# Tuning an antibody Fv against ribosome hibernation promoting factor

The starting design is an antibody Fv whose heavy chain (HC) and light chain (LC) loops lie along a helix and the neighbouring strand of bacterial ribosome hibernation promoting factor. All structures and binding effects here are computed, not measured, and may be mistaken.

Target: MFLELTGQNVKLTDGIRRQISHKFNKLDQFSHMPTKVHVVLSVHKLEHKIQATMHLPQNDLHAVASSKDMYKTIDMVLHKLKTQLNKVKDKMTAHH

Starting design: VH: QVQLVQSGAEVKKPGASVKVSCKASGYTFTDYEIGWFRQAPGQGLEWIGDIKPNVHLTNYNEIFKGKATMTADTSTNTAYMELSSLRSEDTAVYYCSRSTMDLSKVYWGQGTLVTVSS VL: DIQMTQRPDSLSASVGDRVTMSCKSSQSVYDSYTGKDILTWYQQKPGQPPKLLIYWASKRASGVPDRFSGSGSGTDFTFTISSLQPEDIATYYCQNHYDIPKTFGQGTKVEIK

Computed backbone of the complex, before any changes:
Amino acid sequence: MFLELTGQNVKLTDGIRRQISHKFNKLDQFSHMPTKVHVVLSVHKLEHKIQATMHLPQNDLHAVASSKDMYKTIDMVLHKLKTQLNKVKDKMTAHH
Amino acid sequence: QVQLVQSGAEVKKPGASVKVSCKASGYTFTDYEIGWFRQAPGQGLEWIGDIKPNVHLTNYNEIFKGKATMTADTSTNTAYMELSSLRSEDTAVYYCSRSTMDLSKVYWGQGTLVTVSS
Amino acid sequence: DIQMTQRPDSLSASVGDRVTMSCKSSQSVYDSYTGKDILTWYQQKPGQPPKLLIYWASKRASGVPDRFSGSGSGTDFTFTISSLQPEDIATYYCQNHYDIPKTFGQGTKVEIK
């Protein structure tokens, strides 16, 4: 997986970078597909928003989440991506 | 147990390149970042950068951009740091390290002396 | 970039003495997401890699003797050895682990009189 992180109006501290990279690394171990992921973090009026685009060989997956806690928002985005990845993996297994 | 074993000492001429290796064992290599540091003789520590092996996420100290290149081979659990266009000022001991996510533990390689001389 | 300034550069003390040194950051290292000051203290003896002593400004790492302590917040930090022992001869470094570059102080060298 190639992971890119972008902060819009928010500082990407080392702690946030470590959390995102660690958790997205676990998602990569789950997917077993060559992927490129762009994660955009922003904060607006106490709303911590994350947008993630995952480029798969056949299609893109996109997830958006917001909460009052950036660490919680990371988990929410990953959950949405995992759900979509499970559907992609199920289709690949079914066509095997 | 967690171990980081670095490649041996190197002597290089100005303008050459060097590639230092850091072989990890005793943990899941892809779960943690590898950090790279240097220490010139009689001087303090400098952070060069870090790499997350599986996701190819790197962070470089700006002063080492263009000088240092970090890579990782997940099939051999080995991190690499290449230094290009070596100068005498690059003479230092180079360390790799791995810390826990909460920063409560840090494991260090034994260090690799790189000497740059005419 | 966050600059780390340690004082003094060196000190000499007798066995049993209380030793203190300071670390000042040019910007706050307080992480509002975790509620921690992300400041680390290392001990380094000649010919050895650094050894972690203190993380989050004040937490002792596992196996570190009780005589080592850290305090402070924001930009001003203190490292203390309550009763200096012969084996504590080393250089001590603070490190910003809050933001990149993960900068170190220049070190405080501790010697026995």
């Amino acid at each position: 997986m190639f992971l890119e992180l972008t902060g819009q109006n928010v500082k990407l501290t080392d702690g946030i970078r470590r959390q995102i990279s660690h958790k997205f690394n676990k998602l990569d171990q789950f997917s077993h597909m060559p992927t490129k992921v762009h994660v955009v973090l922003s904060v607006h009026k106490l709303e911590h928003k994350i947008q993630a685009t995952m480029h798969l060989p056949q299609n893109d997956l996109h997830a958006v989440a917001s909460s009052k806690d950036m660490y919680k928002t990371i988990d929410m985005v990953l959950h949405k991506l995992k759900t979509q990845l499970n559907k992609v993996k199920d289709k690949m297994t079914a066509h095997h | 147990q967690v171990q980081l074993v670095q490649s041996g000492a190197e002597v290089k001429k100005p303008g050459a390149s060097v590639k230092v290796s850091c072989k990890a064992s005793g943990y899941t290599f892809t779960d943690y970042e590898i950090g790279w540091f240097r220490q010139a003789p009689g001087q303090g520590l400098e952070w060069i950068g870090d790499i997350k092996p599986n996701v190819h996420l790197t962070n470089y100290n700006e002063i080492f951009k263009g000088k240092a290149t970090m890579t990782a081979d997940t099939s051999t659990n080995t991190a690499y740091m290449e230094l290009s266009s070596l100068r005498s000022e690059d003479t230092a001991v180079y360390y790799c390290s791995r810390s826990t996510m909460d920063l409560s533990k840090v494991y260090w390689g034994q260090g690799t002396l790189v000497t740059v001389s005419s | 970039d966050i600059q780390m300034t340690q004082r003094p550069d060196s000190l000499s003390a007798s066995v049993g003495d209380r030793v203190t040194m300071s670390c000042k950051s040019s910007q706050s290292v307080y992480d509002s997401y975790t509620g921690k000051d992300i400041l680390t203290w290392y001990q380094q003896k000649p010919g050895q890699p650094p050894k972690l002593l203190i993380y989050w400004a004040s937490k002792r790492a596992s196996g570190v003797p009780d005589r080592f302590s850290g305090s402070g917040s924001g930009t001003d930090f203190t490292f203390t050895i309550s009763s200096l022992q012969p084996e504590d001869i080393a250089t001590y470094y603070c490190q910003n682990h809050y933001d990149i570059p993960k900068t170190f102080g220049q070190g405080t060298k501790v010697e026995i009189k």

Numbering runs sequentially along each chain. Antibody residues carry HC or LC, and residues without a prefix belong to the target.

CDR-H2 meets the target's first strand, Met1 to Leu5, and reaches the helix around Asn25. CDR-H1 hydrogen-bonds to His22 and Asn25, while CDR-H3 rests on Arg18, Gln19 and His22. CDR-L3 forms salt bridges with Lys11 and Asp14, and LC Tyr33 of CDR-L1 nestles among Ile16, His48, Met70 and Tyr71.

Each round tests substitutions on the running best, initially this design.

## Round 1: HC D31A / LC D31Q

Q: What happens when each chain gives up an aspartate in its first CDR?

A: Predicted affinity is much lower. HC Asp31 has a backbone-mediated hydrogen bond with His22, whereas LC Asp31 only brushes Tyr71. The variant cannot be placed reliably on the target, so its contacts offer no explanation, and neither substitution can be singled out. The starting design stays.

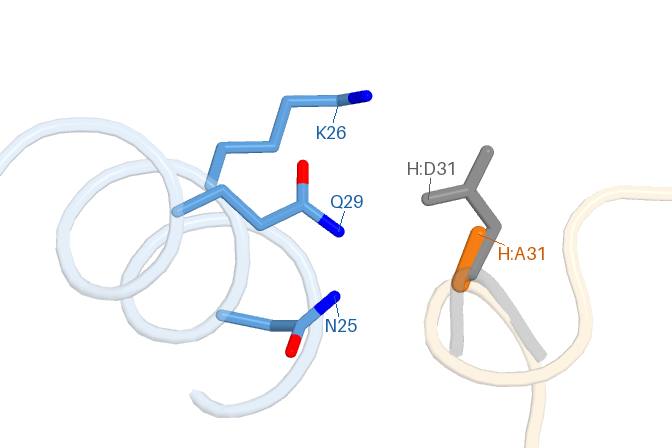
HC D31A near Asn25, Lys26 and Gln29, with the variant laid onto the earlier pose; close-ups show old side chains in gray, new ones in orange and target residues in blue. Dashes in these pictures mark polar contacts in a single prediction; the discussion ignores those that don't recur across predictions.

## Round 2: HC L103D / LC I100R

Q: Can charged residues replace two hydrophobic ones in the third CDRs?

A: The pair is predicted to be very harmful, and is dropped. HC Leu103 lies against Arg18, and LC Ile100 grazes Asp14 and Arg17. Aspartate near Arg18 sounds complementary, but no dependable pose emerges. Partly burying new charges may cost more than pairing them repays.

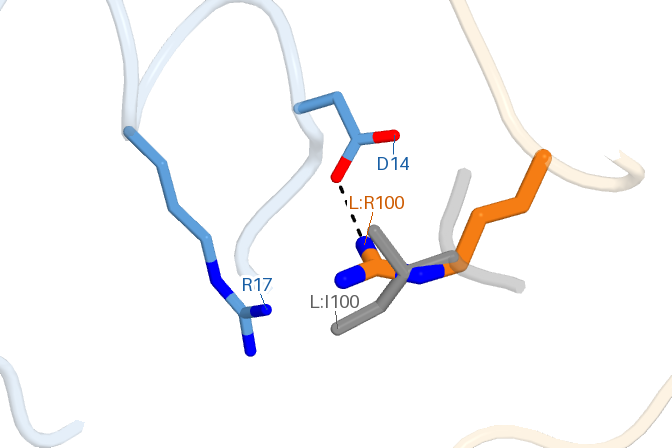
LC I100R beside Asp14 and Arg17.

## Round 3: HC H56Y / LC Y33F

Q: How does exchanging one aromatic ring for another in CDR-H2 and CDR-L1 fare?

A: Predicted affinity is far lower. HC His56 hydrogen-bonds to the Met1 backbone and leans on Phe2, and tyrosine cannot offer the same bonding geometry. LC Phe33 keeps a ring for the patch around Tyr71 but lacks the hydroxyl. With the variant's placement uncertain, either could be responsible, and neither is kept.

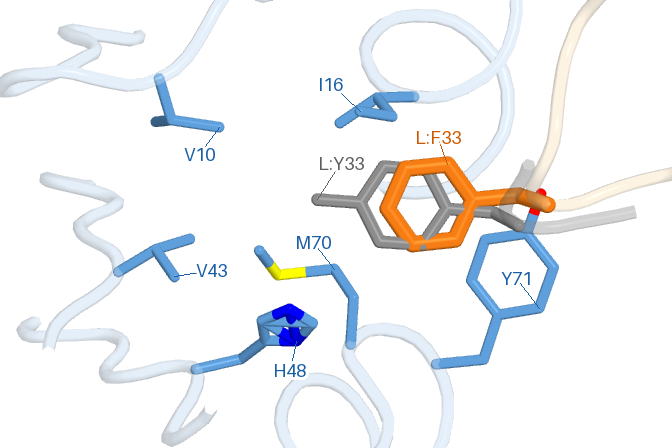
LC Y33F among Ile16, His48, Met70 and Tyr71.

## Round 4: HC N54Q / LC K102A

Q: What follows from lengthening an amide in CDR-H2 and trimming a lysine in CDR-L3?

A: This is predicted to be harmful. HC Gln54 still hydrogen-bonds to Asp28, but loses the asparagine's bonds to Asn25 and the Met1 backbone. LC Ala102 gives up the salt bridge with Asp14. A new backbone hydrogen bond between HC Met101 and Arg18 apparently cannot compensate, and the starting design remains.

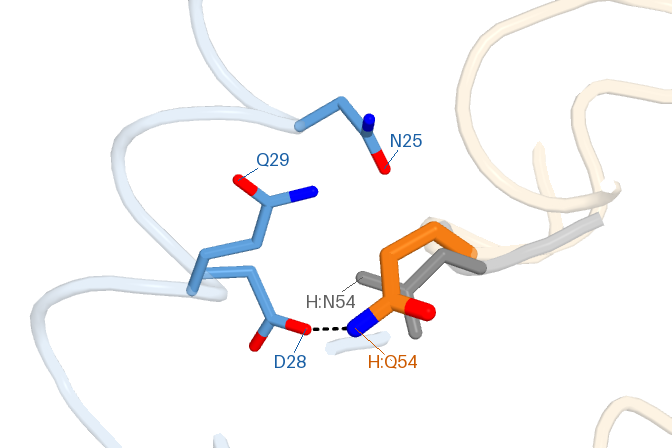
HC N54Q facing Asn25, Asp28 and Gln29.

## Round 5: LC Y33G/Y98S

Q: What if two LC tyrosines become very small residues?

A: The variant has lower predicted affinity and is set aside. LC Gly33 leaves only a glancing touch on Tyr71. LC Ser98 loses the packing on Thr13 and the backbone pairing with Asp14, and LC His97 also lets go of Asp14. The rings probably supply surface that small residues cannot.

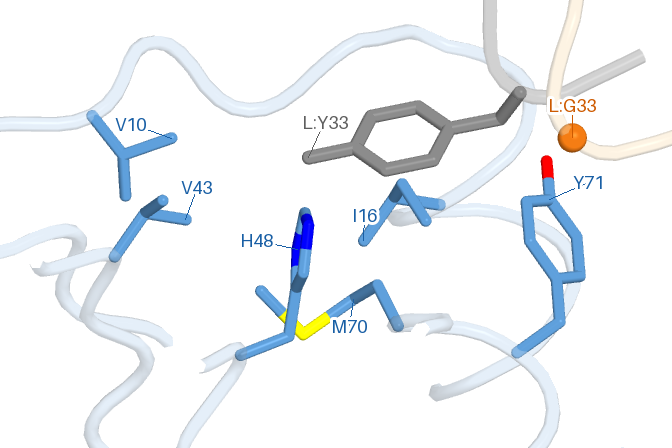
LC Y33G with Ile16, His48, Met70 and Tyr71.

## Round 6: HC D31Y / LC K102R

Q: How do a tyrosine in CDR-H1 and an arginine in CDR-L3 work together?

A: They are predicted to be strongly harmful, so neither carries forward. Arginine preserves the charge that LC Lys102 presents to Asp14, though in a broader group, and tyrosine adds bulk where HC Asp31 meets His22. No trustworthy structure results. HC Asp31 is also replaced in round 1, which raises suspicion without isolating it.

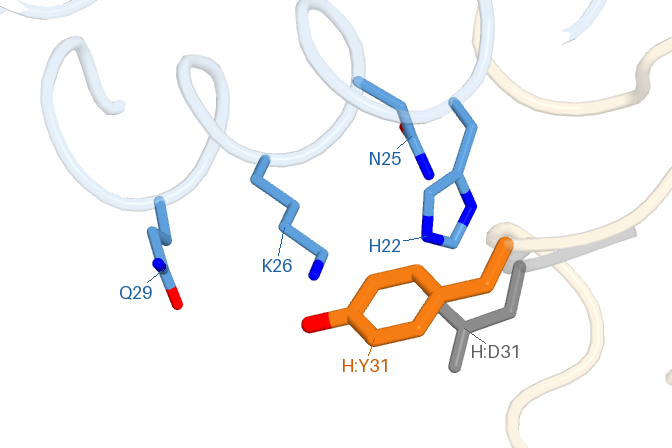
HC D31Y near His22, Asn25, Lys26 and Gln29.

## Round 7: HC V55T/M101Q

Q: Does it help to make a CDR-H2 residue and a CDR-H3 residue more polar?

A: No, predicted affinity is much lower. HC Thr55 keeps the backbone pairing with Leu3 and hydrogen-bonds to Ser21, but stops packing against Met1 and Asn25. HC Gln101 bonds to Arg18 and Gln19, while LC His97 loses its bond to Asp14. The new bonds may merely replace bonds to water, and the running best is unchanged.

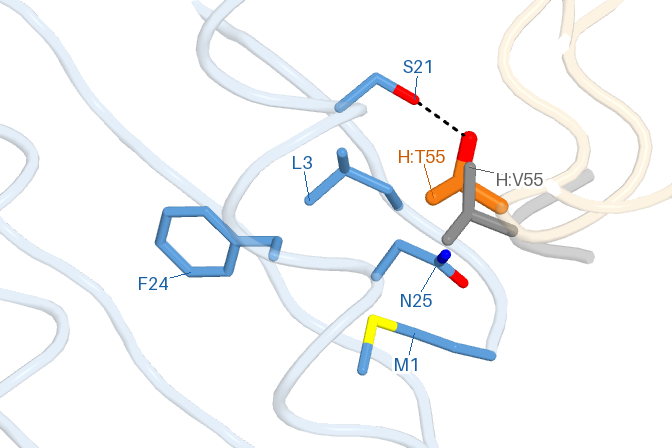
HC V55T among Met1, Leu3, Ser21, Phe24 and Asn25.

## Round 8: LC D31P/Y98R

Q: What do a proline in CDR-L1 and an arginine in CDR-L3 bring?

A: Predicted affinity ends up far lower, and the antibody adopts a different pose. LC Tyr98's contacts with Thr13 and Asp14 disappear. LC Arg98 now just skims His32 and Pro34, and LC Pro31 skims Pro34. Proline could distort its loop, or arginine could be unwelcome near Lys11. Both are discarded.

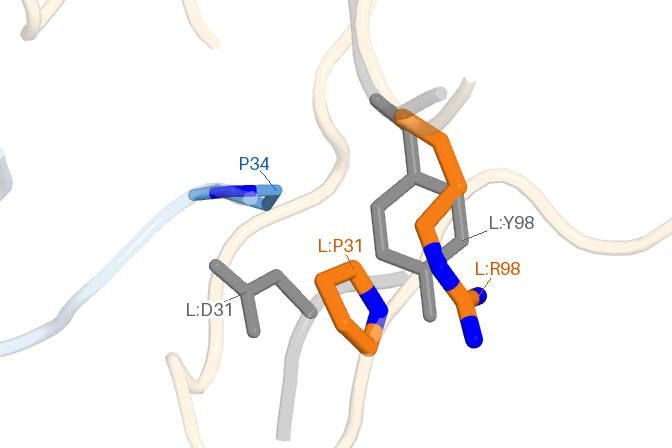
LC Y98R/D31P near Pro34, with the old binder laid onto the new pose.

## Round 9: LC Y33F/K102H

Q: How does phenylalanine in CDR-L1 fare alongside histidine in CDR-L3?

A: The combination is predicted to be very harmful, leaving the starting design in place. Histidine is shorter than lysine and mostly neutral, so it would be a poor salt-bridge partner for Asp14. LC Y33F again removes a hydroxyl near His48 and Tyr71. The pose is too uncertain to test either explanation.

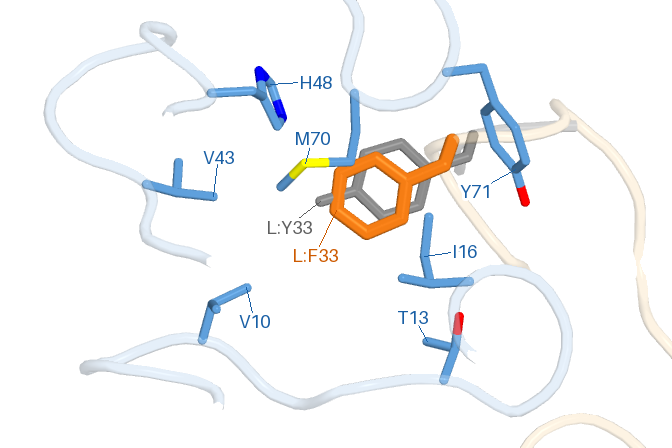
LC Y33F surrounded by Thr13, Ile16, His48, Met70 and Tyr71.

## Round 10: HC K52W / LC T34D

Q: What comes of a tryptophan in CDR-H2 and an aspartate in CDR-L1?

A: Predicted affinity is higher, and this becomes the running best. HC Lys52 lies against Ser21 and Asn25, whereas HC Trp52 spreads over Arg18, Ser21 and His22. A broad, neutral ring plausibly suits this basic helix face better than another positive charge.

LC Asp34 turns threonine's faint contact with Tyr71 into packing and a hydrogen bond. Nearby, HC Glu33 and HC Met101 gain contacts with Arg18, and LC Asp31 bonds to Thr13. The two substitutions share the credit.

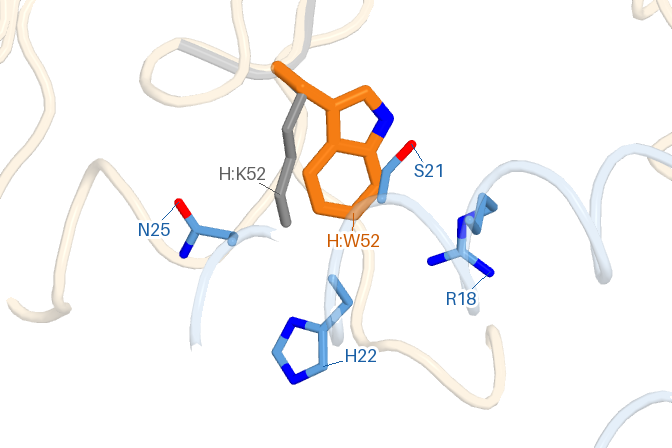
HC K52W against Arg18, Ser21, His22 and Asn25.

## Round 11: LC D34R/I100V

Q: What if the new aspartate's charge is reversed and a CDR-L3 isoleucine is shortened?

A: These substitutions are predicted to be harmful. LC Arg34 still packs and bonds with Tyr71, and LC Tyr33 gains a bond to His48. However, LC Val100 no longer reaches Arg17, HC Met101 leaves Gln19, HC Leu103 leaves Arg18, and LC Asp31 releases Thr13. The loosening of CDR-H3 may matter most, and the round 10 design stays.

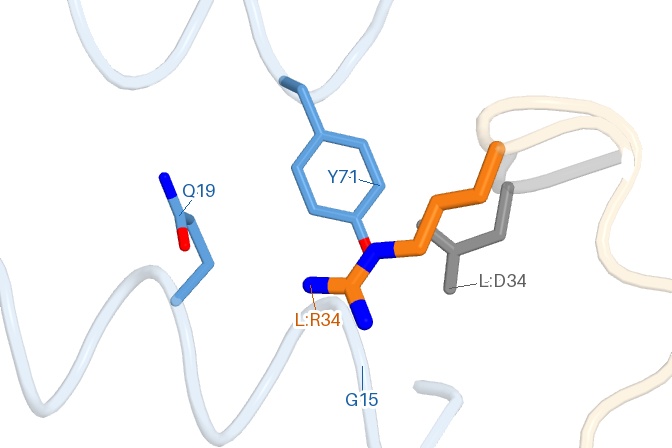
LC D34R near Gly15, Gln19 and Tyr71.

## Round 12: HC T30N/L57F

Q: How do asparagine in CDR-H1 and phenylalanine in CDR-H2 affect the design?

A: They are predicted to be helpful, and both join the running best. In the round 10 design, HC Leu57 only grazes Leu3, Leu5 and Ser21, but HC Phe57 sits firmly on both leucines. HC Asn30 keeps threonine's backbone-mediated bond with Asn25, and LC Asp31 loses its bond to Thr13. Fuller coverage of the hydrophobic strand is the likelier explanation, although it is not tested alone.

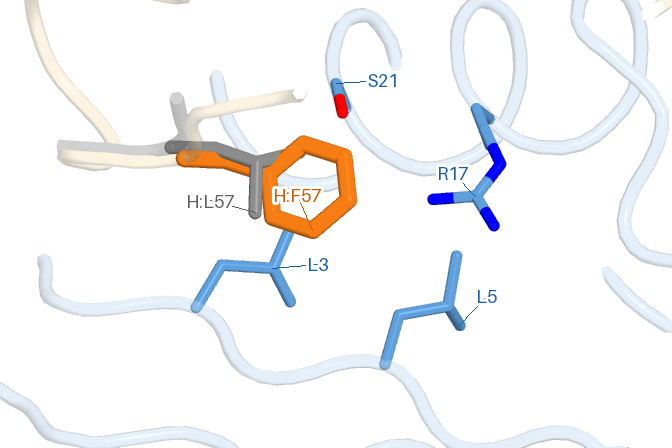
HC L57F beside Leu3, Leu5, Arg17 and Ser21.

## Round 13: HC V55T / LC I100L

Q: Do two substitutions that preserve side-chain size make a difference?

A: Yes, predicted affinity is lower, so neither is adopted. LC Leu100 adds contact with Asp14 to the existing packing on Arg17. HC Thr55, however, loses Leu3, including the backbone pairing, and HC His56 comes away from Met1 and Phe2. A hydroxyl in place of a methyl may unsettle the loop on this nonpolar strand.

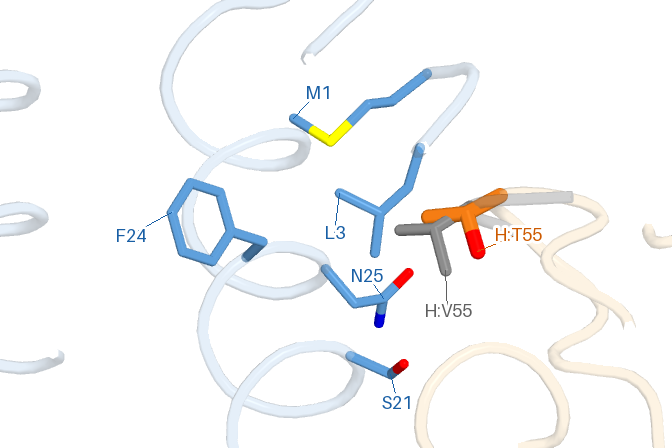
HC V55T with Met1, Leu3, Ser21, Phe24 and Asn25.

## Round 14: HC V55T/H56N

Q: What happens with two small polar residues side by side in CDR-H2?

A: The change is predicted to be harmful and is not retained. HC Thr55 holds the backbone pairing with Leu3 here but no longer packs on Met1. HC Asn56 still touches Phe2, without histidine's bond to the Met1 backbone. Both positions thus lose hold of the target's first residue, which may account for the result.

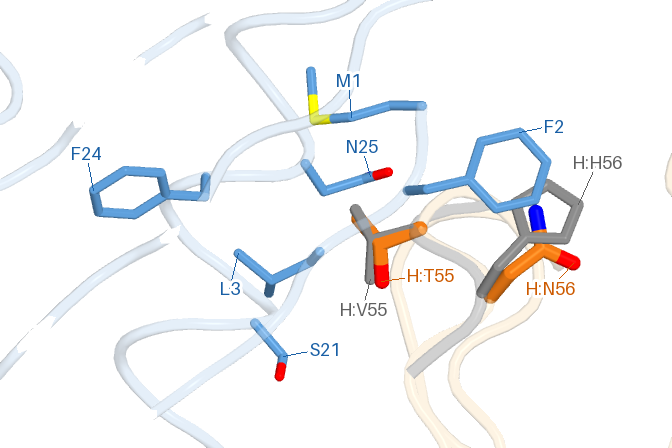
HC V55T/H56N along Met1, Phe2 and Leu3, with Asn25 nearby.

## Round 15: HC N30T/V55T

Q: How does restoring the original CDR-H1 threonine combine with threonine in CDR-H2?

A: Predicted affinity is lower than that of the running best, which stays. HC Thr30 keeps its bond with Asn25, but HC Asp31 loses its own. HC Thr55 parts from Leu3, and HC His56 no longer bonds to Met1. HC V55T accompanies a predicted loss with each partner tried, suggesting that the position prefers valine's nonpolar surface.

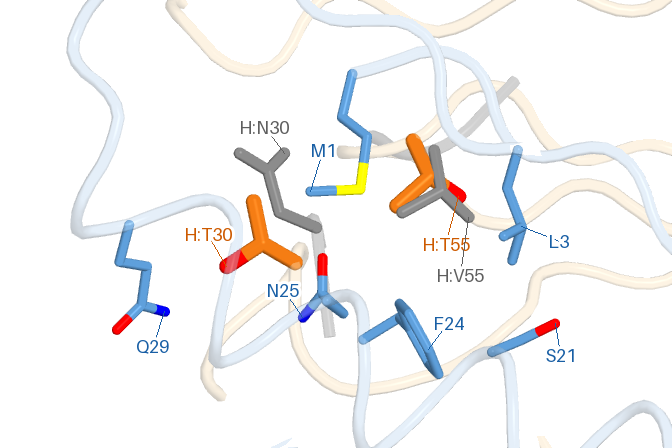
HC V55T/N30T near Met1, Leu3, Asn25 and Gln29.

## Round 16: HC N30T/H56N

Q: What if that same reversion is paired with asparagine in CDR-H2?

A: The pair is predicted to be severely harmful, and is rejected. The running best's bonds from HC Asn30 to Asn25 and from HC His56 to Met1 cannot be followed, because the variant has no reliable pose. Earlier designs tolerate HC Thr30, so suspicion falls on losing the histidine, though the contacts cannot explain the size of the effect.

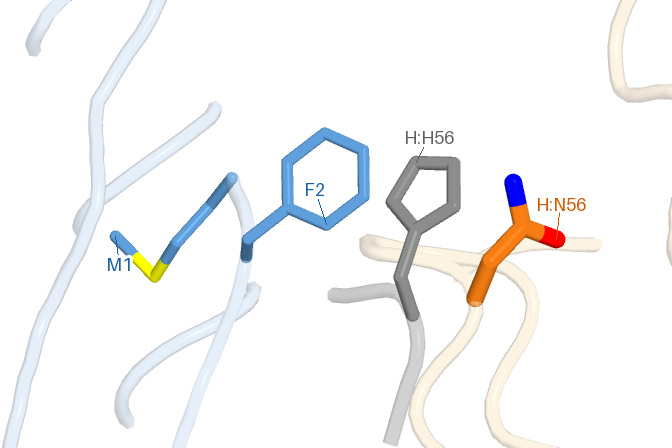
HC H56N beside Met1 and Phe2, with the variant laid onto the earlier pose.

## Round 17: HC L103Y / LC Y33S

Q: What is the effect of adding a tyrosine to CDR-H3 while removing one from CDR-L1?

A: The variant's predicted affinity is lower, so the round 12 design holds. HC Tyr103 keeps packing on Arg18 and hydrogen-bonds to it and Asp14, and further bonds appear with Lys11, Arg18 and Tyr71. Yet LC Ser33 retains only Tyr71, abandoning Ile16, His48 and Met70, while LC Tyr98 leaves Lys11. Lost packing seems to outweigh the polar gains, leaving the merit of HC L103Y unknown.

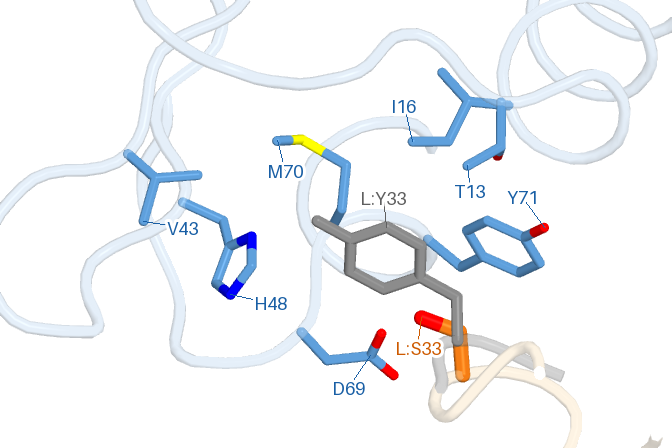
LC Y33S facing Ile16, His48, Met70 and Tyr71.

## Round 18: HC E33D/S99Y

Q: How do a shorter acid in CDR-H1 and a larger residue in CDR-H3 fare?

A: Predicted affinity is much lower, and both are dropped. In the running best, HC Glu33 forms a salt bridge with Arg18 despite lying close to the like charge of Asp14, and HC Ser99 lightly touches Arg18. Aspartate might fall short of that arginine, or tyrosine might crowd it, but the variant yields no credible pose to check.

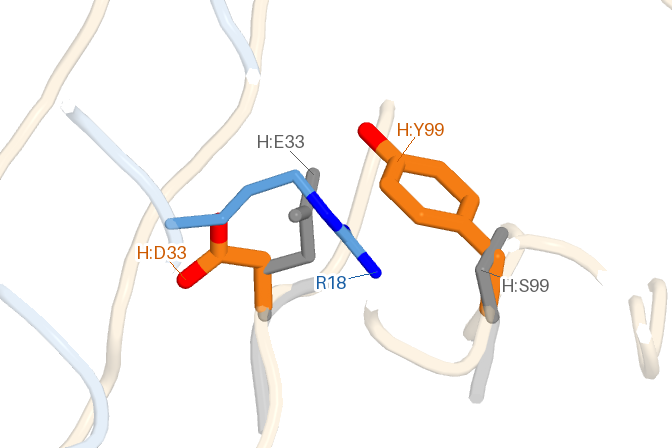
HC E33D/S99Y around Arg18, with the variant laid onto the earlier pose.

## The resulting design

The overall best is the round 12 design, carrying HC T30N/K52W/L57F and LC T34D. Its predicted affinity is much higher than the starting design's, and its interface is modelled with confidence.

Final design: VH: QVQLVQSGAEVKKPGASVKVSCKASGYTFNDYEIGWFRQAPGQGLEWIGDIWPNVHFTNYNEIFKGKATMTADTSTNTAYMELSSLRSEDTAVYYCSRSTMDLSKVYWGQGTLVTVSS VL: DIQMTQRPDSLSASVGDRVTMSCKSSQSVYDSYDGKDILTWYQQKPGQPPKLLIYWASKRASGVPDRFSGSGSGTDFTFTISSLQPEDIATYYCQNHYDIPKTFGQGTKVEIK

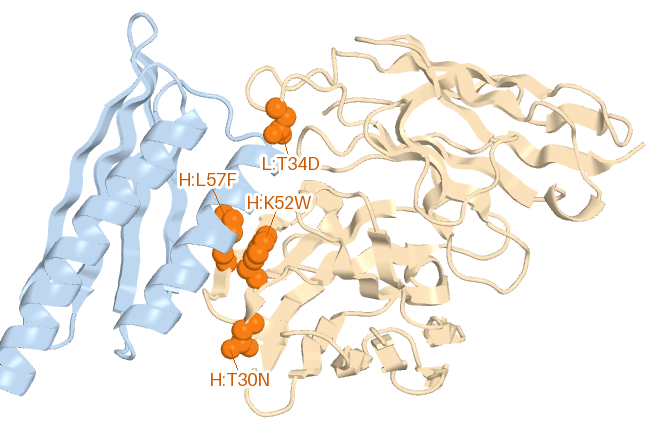
The whole final complex, with the target in pale blue, the binder in pale orange and side chains that differ from the start as orange spheres.

## What this target wants from a binder

Since the substitutions come in pairs, preferences at single positions are inferences. Along the target's first strand, the predictions favor nonpolar cover with backbone pairing: HC Val55 on Met1 and Leu3, and HC Phe57 on Leu3 and Leu5. HC His56 adds a ring that can also hydrogen-bond to the Met1 backbone.

On the helix, they favor HC Trp52 across Arg18, Ser21 and His22, supported by hydrophobic HC Met101 and HC Leu103, with HC Glu33 pairing with Arg18. Short polar side chains at HC Asp31 and HC Asn54 suit the stretch from Asn25 to Gln29.

For the LC, they favor Tyr33 filling the patch formed by the target's Ile16, His48, Met70 and Tyr71, with LC Asp34 bonding to Tyr71. LC Tyr98 covers Thr13, while LC Asp99 and LC Lys102 supply opposite charges for Lys11 and Asp14.

The predictions argue against shrinking the LC tyrosines, making HC Val55 polar, or replacing HC Asp31, HC His56 or LC Lys102, even with similar residues. Above all, they disfavor trading close packing for extra hydrogen bonds.